User: The target is a DUF4334 domain-containing protein from the Colletotrichum destructivum species complex.

Target sequence: MPKTLEQQFAELTKAGRIEEAAVIAVFDQLKAIPPEFMLGKWDGFPIDTSHTATEQPFKWAGKDFRSLDDVDPVREIKYRGLLTAGMIYDDFPRIDSFRFVDENTVLGAMEDKNVENNRPVWFYMRRM

Starting nanobody, numbered sequentially along its chain: EVQLVESGGGLVQAGGSLRLSCVASGITIEDNFMAWYRQPPGNERDWVATIGGSLPLYADSVKGRFTVSRDNAKNTLYLQMNSLEPEDTATYYCWDHDSRIWGQGTLVTVSS

Structure prediction before any mutation:
């Protein structure tokens, strides 16, 4: 039996190395979310695809989106063919793009033009 | 043909209540991100409320006064508006984020 999208996503949350192709295959099937979906508090979890940024001491902190226009504003951003909620970093040349997993979970791609020729860091976030 | 049709607008005095309806046809709105926006006279369209599945989200200006809800059996989105203020005067639009379709709007006028 082929795995469901839910089962495929669950595989991405397991500890250890994850093939980037598997993350992309899930991400590309997920639907868009409106920016306001991101309002509230979230924990973030990196997915280990052997990205340089996840191999360095890098603190993954939660994010509190109190408004769409505050620190690190949230807008609709077109990424991989889909217009979805994204976050623009105030302090870094970075953009996150988020897609819908469930009401409490998003899968994200963080792009930084100065890191690995803009190869994304993959992560998911869970609503607190 | 896909349509969203709003109703329930009208003239109401400050402090009053109205319930808006948005009936969808040609699509099923279950589990879609659906939203209400409003356009005050002479102004841009402002976000009011969104519901995705069972999760409601509200603009700060309406929190505690407005409630968005959905009846999947009737394929209908609702906006219950309580404690209305003159600043709530606007044309209210239903929006289906998943299909990118607007309704035609329903006018709400709140008199002081």

All structures and binding effects here are computed predictions, not measurements.

Does the G53K/L57I/H97D variant improve binding?

Expert: No, it is a large predicted regression. In the starting binder, His97 in CDR3 rests on target Pro34 and hydrogen-bonds to Glu76. In CDR2, Leu57 lies against target Glu36 and Gly53 grazes target Glu103. The variant has no reliable placement. An aspartate near Glu76 may be repelled, but the three mutations cannot be separated.

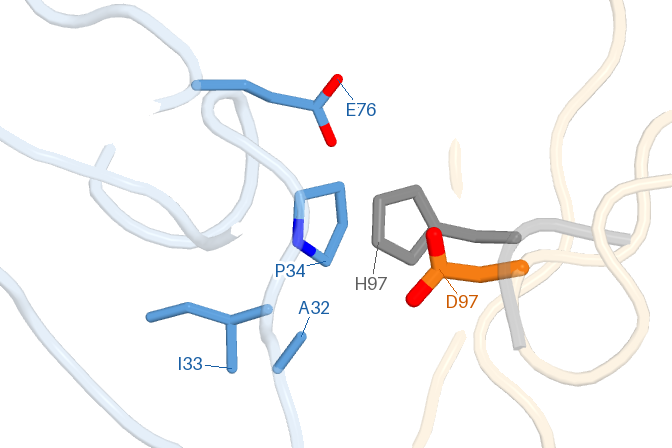
H97D overlaid on the earlier pose, with the old side chain gray, the new one orange and target Ala32, Ile33, Pro34 and Glu76 blue. These views use one predicted model apiece and draw its polar contacts as dashes; the description keeps to bonds found in a majority of the models.

User: True or false: D31A/R100K would outperform the starting design.

Expert: False, it is predicted to underperform badly. Binder Asp31 in CDR1 makes a backbone hydrogen bond to target Lys31, and binder Arg100 forms a salt bridge with target Glu76. Both could in principle survive these mutations, so the contacts do not explain why the variant lacks a dependable pose.

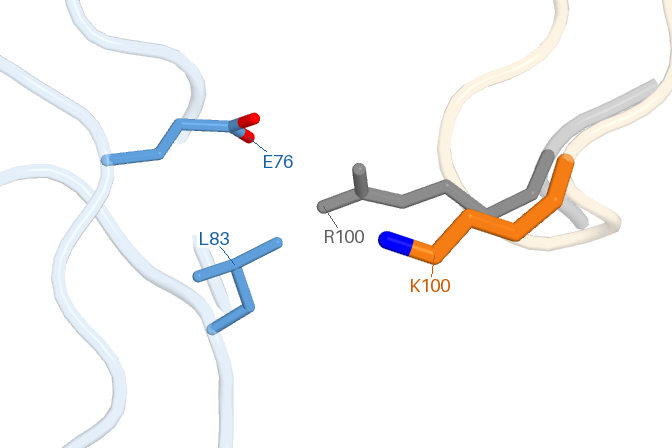
R100K overlaid on the earlier pose, beside target Glu76 and Leu83.

User: Up, down or flat: how does G52R/S54H affect binding?

Expert: Sharply down in the prediction, with no clear binding arrangement. Binder Ser54 holds target Glu103 through backbone and side-chain hydrogen bonds, with binder Gly52 just within reach of it. The larger side chains may crowd this part of CDR2 or disrupt those bonds.

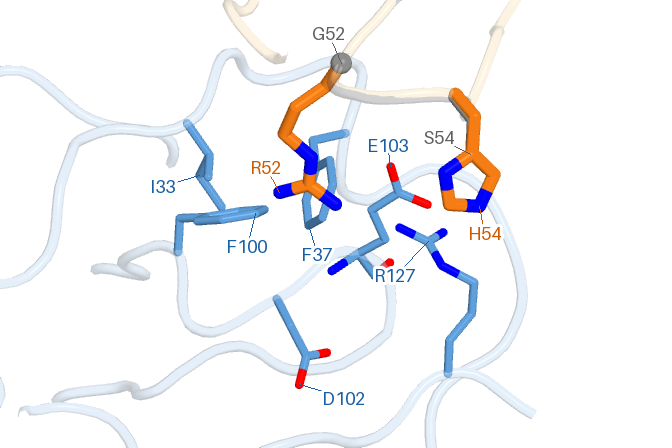
G52R/S54H overlaid on the earlier pose, near target Phe37, Phe100 and Glu103.

User: Does H97F/S99H make the binder stick better?

Expert: Yes, predicted binding improves greatly, making this the best design so far. Binder Phe97 gives up histidine's hydrogen bond to target Glu76 but extends its packing from Pro34 to Ala32 and Ile33, a nonpolar stretch that plausibly suits a phenyl ring. Binder Leu57 loses contact with target Glu36. Binder position 99 has no steady contact before or after, though it could still contribute.

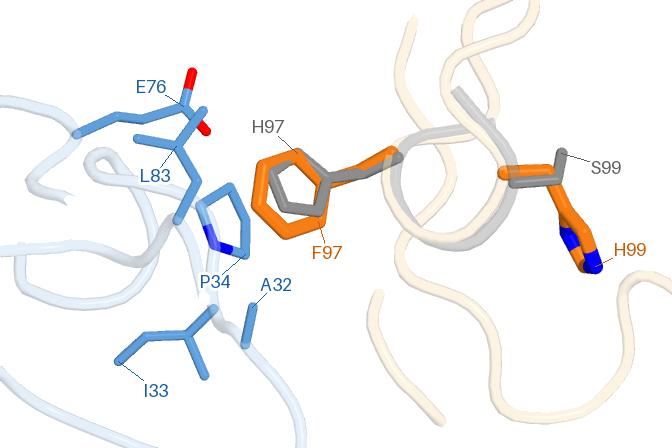
H97F/S99H with target Ala32, Ile33, Pro34 and Glu76.

User: Evaluate F33L/S54M/F97Y: better binder, worse binder or equivalent?

Expert: A far worse binder by prediction, with no trustworthy pose. Binder Phe33 in CDR1 nestles among target Lys31, Ile33, Pro34, Phe37 and Phe100, a space leucine may underfill. Binder Met54 also lacks the hydroxyl that bonds to target Glu103, while Tyr97 adds one to a ring used for nonpolar packing. Any of these could matter.

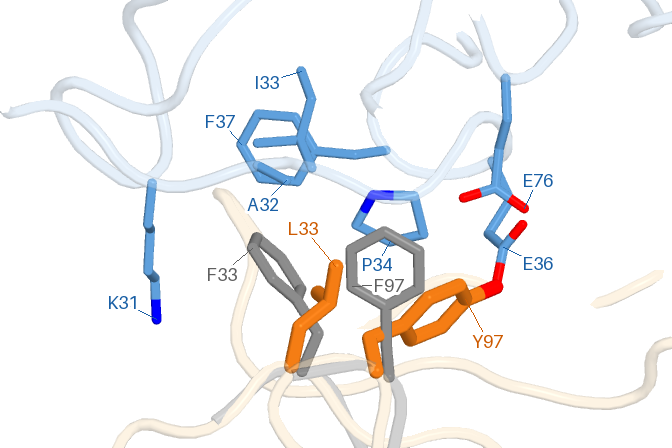
F33L/F97Y overlaid on the earlier pose, near target Ile33, Pro34 and Phe37.

User: With F33Y/T50D/L55M, would the binder hold on more firmly?

Expert: No, it is expected to hold much less firmly, and its placement is uncertain. Binder Thr50 hydrogen-bonds to target Glu36, so aspartate could bring like charges together. The variant also alters the closely surrounded binder Phe33 and the Leu55 that contacts target Glu103, leaving the cause open.

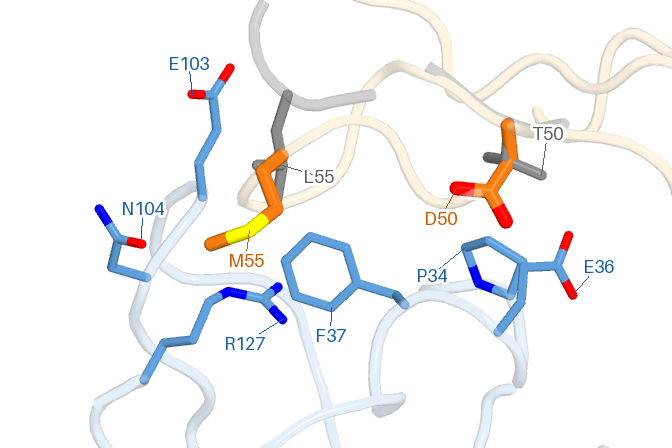
T50D/L55M overlaid on the earlier pose, near target Glu36, Phe37 and Glu103.

User: Is D31N/N32D an improvement?

Expert: No, predicted binding is about the same, and the mutations are not kept. Binder Asn31 retains the backbone hydrogen bond to target Lys31, and binder position 32 still only brushes that lysine. Moving the negative charge along CDR1 creates no salt bridge.

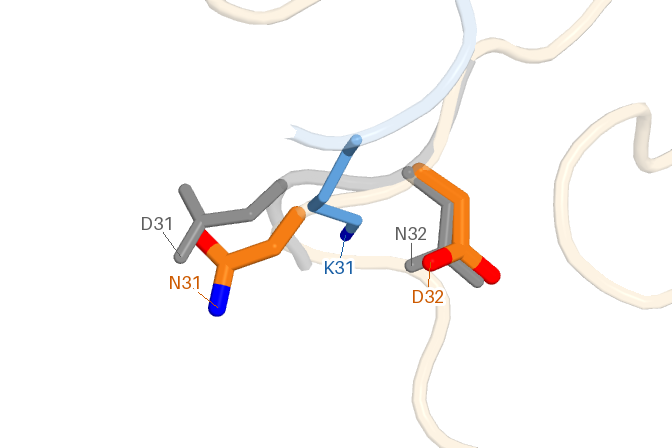
D31N/N32D beside target Lys31.

User: True or false: T50L/L57A/F97M would outperform the best design so far.

Expert: False, it is predicted to fall far short, without a settled pose. Binder Leu50 cannot supply threonine's hydrogen bond to target Glu36, binder Ala57 has less reach toward target Phe37, and binder Met97 replaces a flat ring with a flexible chain. Their separate costs are unknown.

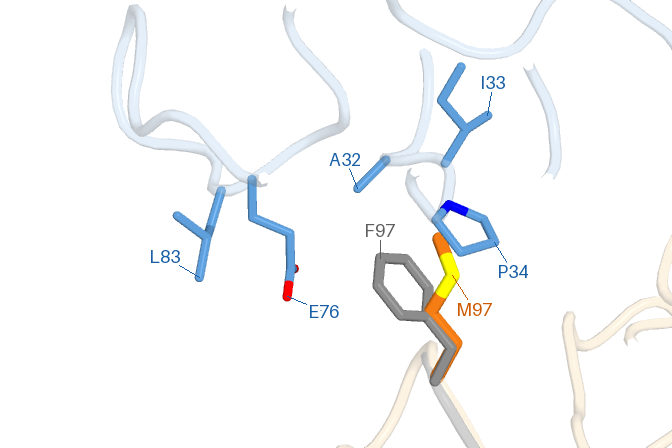
F97M overlaid on the earlier pose, near target Ala32, Ile33 and Pro34.

User: Up, down or flat for N32D alone?

Expert: Flat in the prediction, so binder Asn32 stays. It only skims target Lys31, and aspartate makes no steady contact despite its complementary charge.

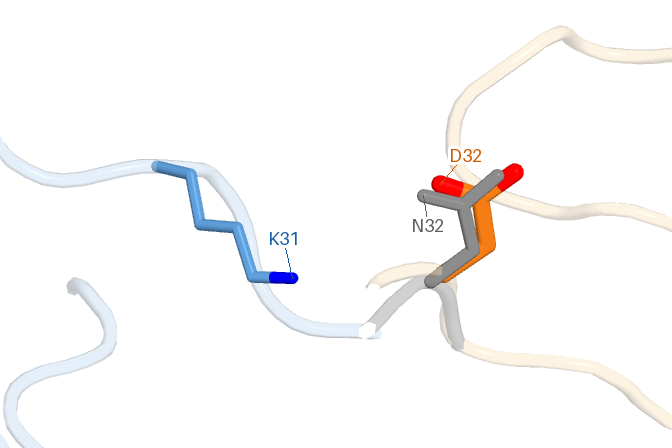
N32D beside target Lys31.

User: Does L57N make the binder stick better?

Expert: No, it makes predicted binding much worse. Binder Leu57 leans on target Phe37, whereas asparagine hydrogen-bonds to the backbone of target Glu36 and touches Leu39. The new polar bond apparently cannot repay the lost hydrophobic contact with the ring.

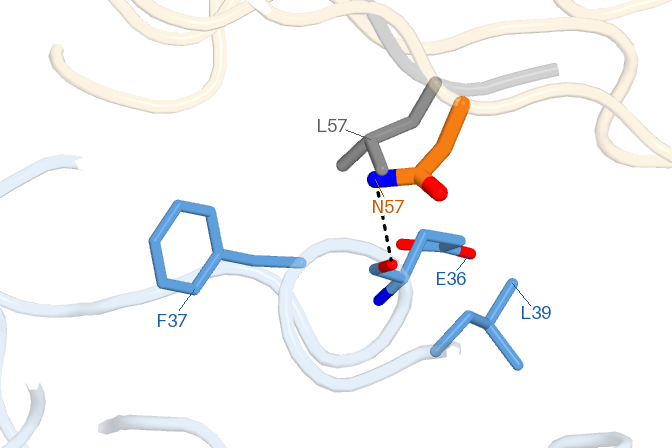
L57N with target Glu36, Phe37 and Leu39.

User: Evaluate F33Y/G52K/F97L: better, worse or equivalent?

Expert: Much worse as modelled, with no reliable placement. Tyrosine adds a hydroxyl where binder Phe33 has mostly nonpolar neighbors, lysine adds a long charged chain near target Glu103, and leucine removes the ring lying on target Ala32, Ile33 and Pro34. No single mutation can be blamed.

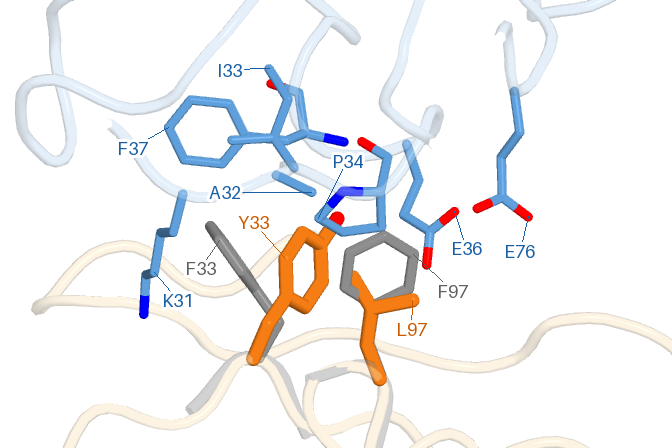
F33Y/F97L overlaid on the earlier pose, near target Ala32, Ile33, Pro34 and Phe37.

User: Would T50K give a firmer hold?

Expert: No, the predicted hold is far weaker, and no convincing pose emerges. Binder Thr50 both presses against and hydrogen-bonds to target Glu36. Lysine offers the opposite charge to that glutamate, but is probably too long for a spot that fits threonine.

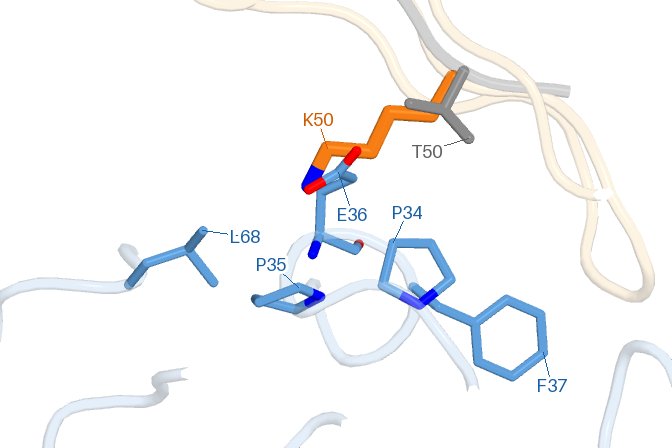
T50K overlaid on the earlier pose, near target Pro34, Glu36 and Phe37.

User: Does P56A represent an improvement?

Expert: Yes, a predicted improvement, and it joins H97F/S99H in the best design so far. Neither proline nor alanine at binder position 56 touches the target steadily, but neighboring Leu57 regains contact with target Glu36. Removing proline's backbone constraint may let CDR2 settle better.

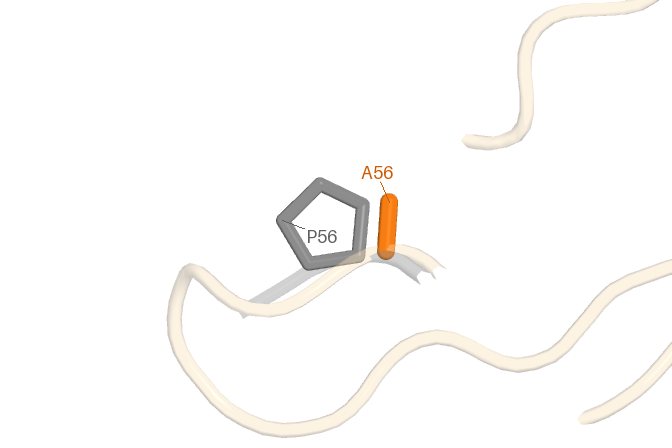
P56A, with no target residue close enough to be drawn.

User: True or false: F97T would outperform the best design so far.

Expert: False, it is predicted to underperform by a wide margin. Binder Thr97 reaches target Pro34 but no longer Ala32 or Ile33. Binder Arg100 also loses a hydrogen bond to the backbone of target Leu83, although binder Phe33 gains contact with target Lys31. This single mutation suggests that the ring's broad coverage matters.

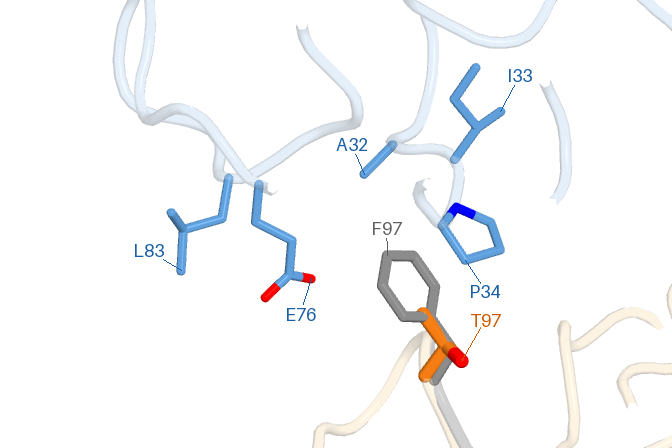
F97T with target Ala32, Ile33, Pro34 and Leu83.

User: Up, down or flat for L55Y/R100K?

Expert: Far down, by prediction. Binder Tyr55 still meets target Phe37 but trades Arg127 for Glu103. Binder Lys100 keeps the salt bridge to target Glu76 and loses the bond to Leu83, which arginine's branched tip can make at the same time. Target Glu36 loses its hydrogen bonds from binder Trp47 and Thr50, along with Thr50's packing. New contacts, from binder Tyr37 to target Glu36 and binder Leu57 to target Phe37, apparently do not compensate.

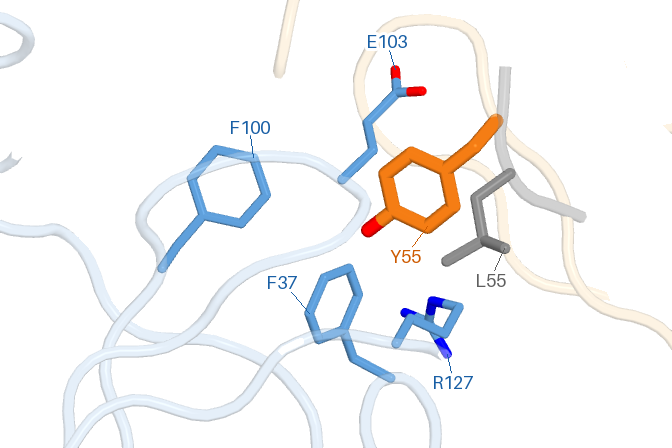
L55Y with target Phe37, Phe100, Glu103 and Arg127.

User: Does T28D/G52I/G53D make the binder stick better?

Expert: Yes, predicted binding improves, and all three mutations enter the best design so far. Both glycines only graze target Glu103, whereas binder Ile52 packs against target Phe37 and Phe100, and binder Asp53 lies against Glu103 despite their like charges. Binder position 28 still has no steady contact.

Elsewhere, binder Leu55 gains a backbone hydrogen bond to target Glu103, binder Leu57 shifts from target Glu36 to Phe37, and binder Trp47 loses its bond to Glu36. The added hydrophobic packing may outweigh the repulsion, but no mutation is isolated here.

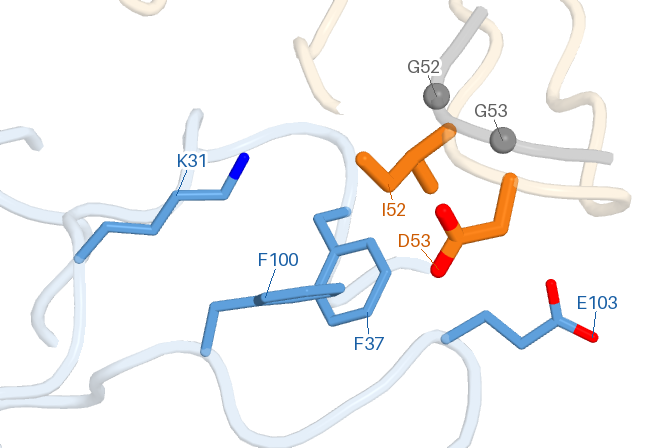
G52I/G53D with target Lys31, Phe37, Phe100 and Glu103.

User: Evaluate N32A: better, worse or equivalent?

Expert: A worse binder in the prediction. Binder position 32 loses only a glancing contact with target Lys31, but adjacent binder Phe33 comes away from target Ile33, Pro34 and Phe37. Binder Trp47, Ile52 and Leu57 gain contacts without making up the difference. Since aspartate is tolerated in an earlier design, a polar side chain of that size may help position CDR1.

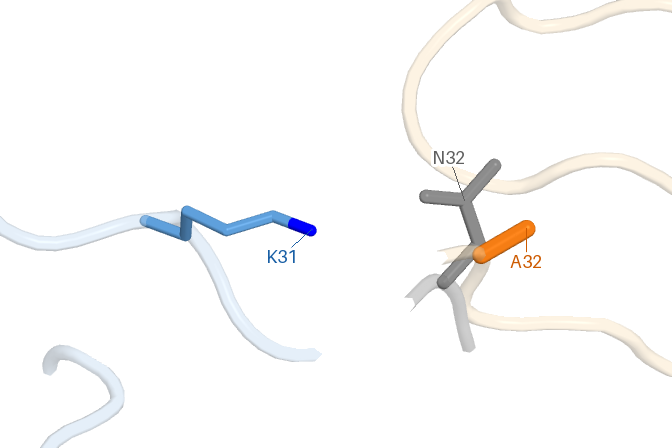
N32A beside target Lys31.

User: With D53R, would the binder hold on more firmly?

Expert: No, less firmly, as modelled. Binder Arg53 removes the like-charge pairing and lies against target Phe100 and Glu103. Despite some gains elsewhere, binder Phe33 and Leu57 both leave target Phe37, and binder Leu55 loses its backbone bond to Glu103. That rearrangement seems to cost more than the better charge match returns.

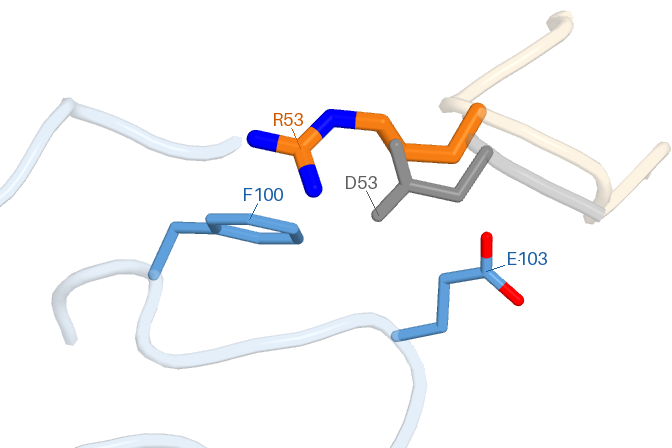
D53R with target Phe100 and Glu103.

User: Does F33L/L57G improve binding?

Expert: No, it is a large predicted regression with no dependable pose. Binder Phe33 and Leu57 both contact target Phe37. Shrinking one side chain and removing the other probably strips away hydrophobic packing, though their shares cannot be separated.

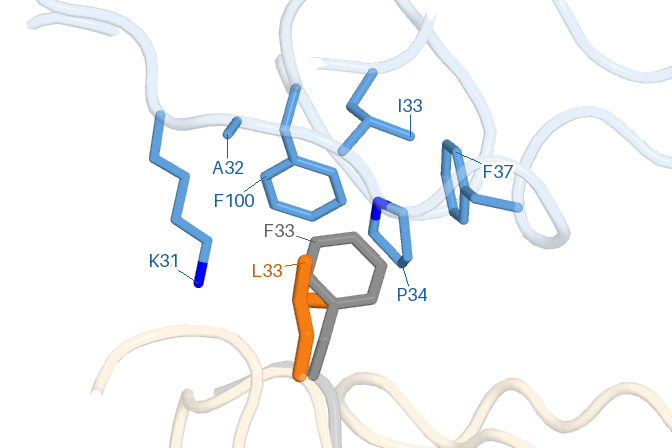
F33L overlaid on the earlier pose, near target Ile33, Pro34, Phe37 and Phe100.

User: Which design is best overall, and what does this target want from a binder?

Expert: The best carries T28D/G52I/G53D/P56A/H97F/S99H. It is predicted to bind far better than the start, with a confidently modelled interface.

Its sequence: EVQLVESGGGLVQAGGSLRLSCVASGIDIEDNFMAWYRQPPGNERDWVATIIDSLALYADSVKGRFTVSRDNAKNTLYLQMNSLEPEDTATYYCWDFDHRIWGQGTLVTVSS

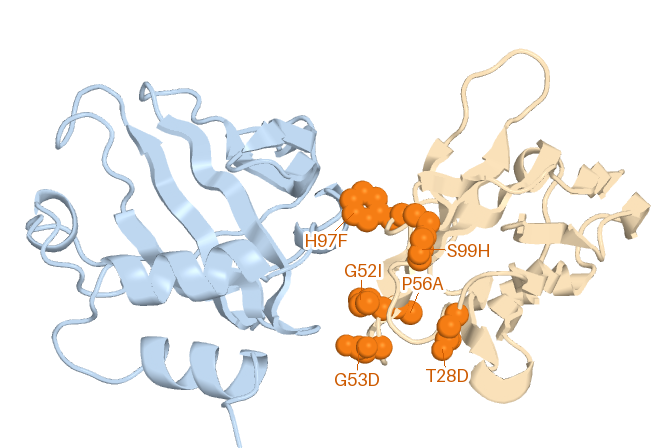
The whole final complex, with the target pale blue, the binder pale orange and side chains that differ from the start as orange spheres.

The predictions favor broad hydrophobic coverage of target Ala32, Ile33, Pro34, Phe37 and Phe100. The binder supplies it with phenylalanines at 33 and 97 and aliphatic side chains at 52, 55 and 57. Single mutations support Phe97 and Leu57 most directly.

Around that patch, they favor well-fitted polar partners. Binder Thr50 and framework Trp47 meet target Glu36, while binder Ser54 and the backbone of Leu55 bond to target Glu103. Binder Asp98 and the backbone at 31 hold target Lys31, and binder Arg100 bridges target Glu76 and Leu83. The binder's loops also appear to prefer alanine over proline at 56, and asparagine or aspartate at 32.

The predictions argue against small or polar replacements at binder positions 57 and 97, and against adding a long positive side chain simply because a target glutamate is nearby. Fit and preserved packing appear to count for more than charge matching alone.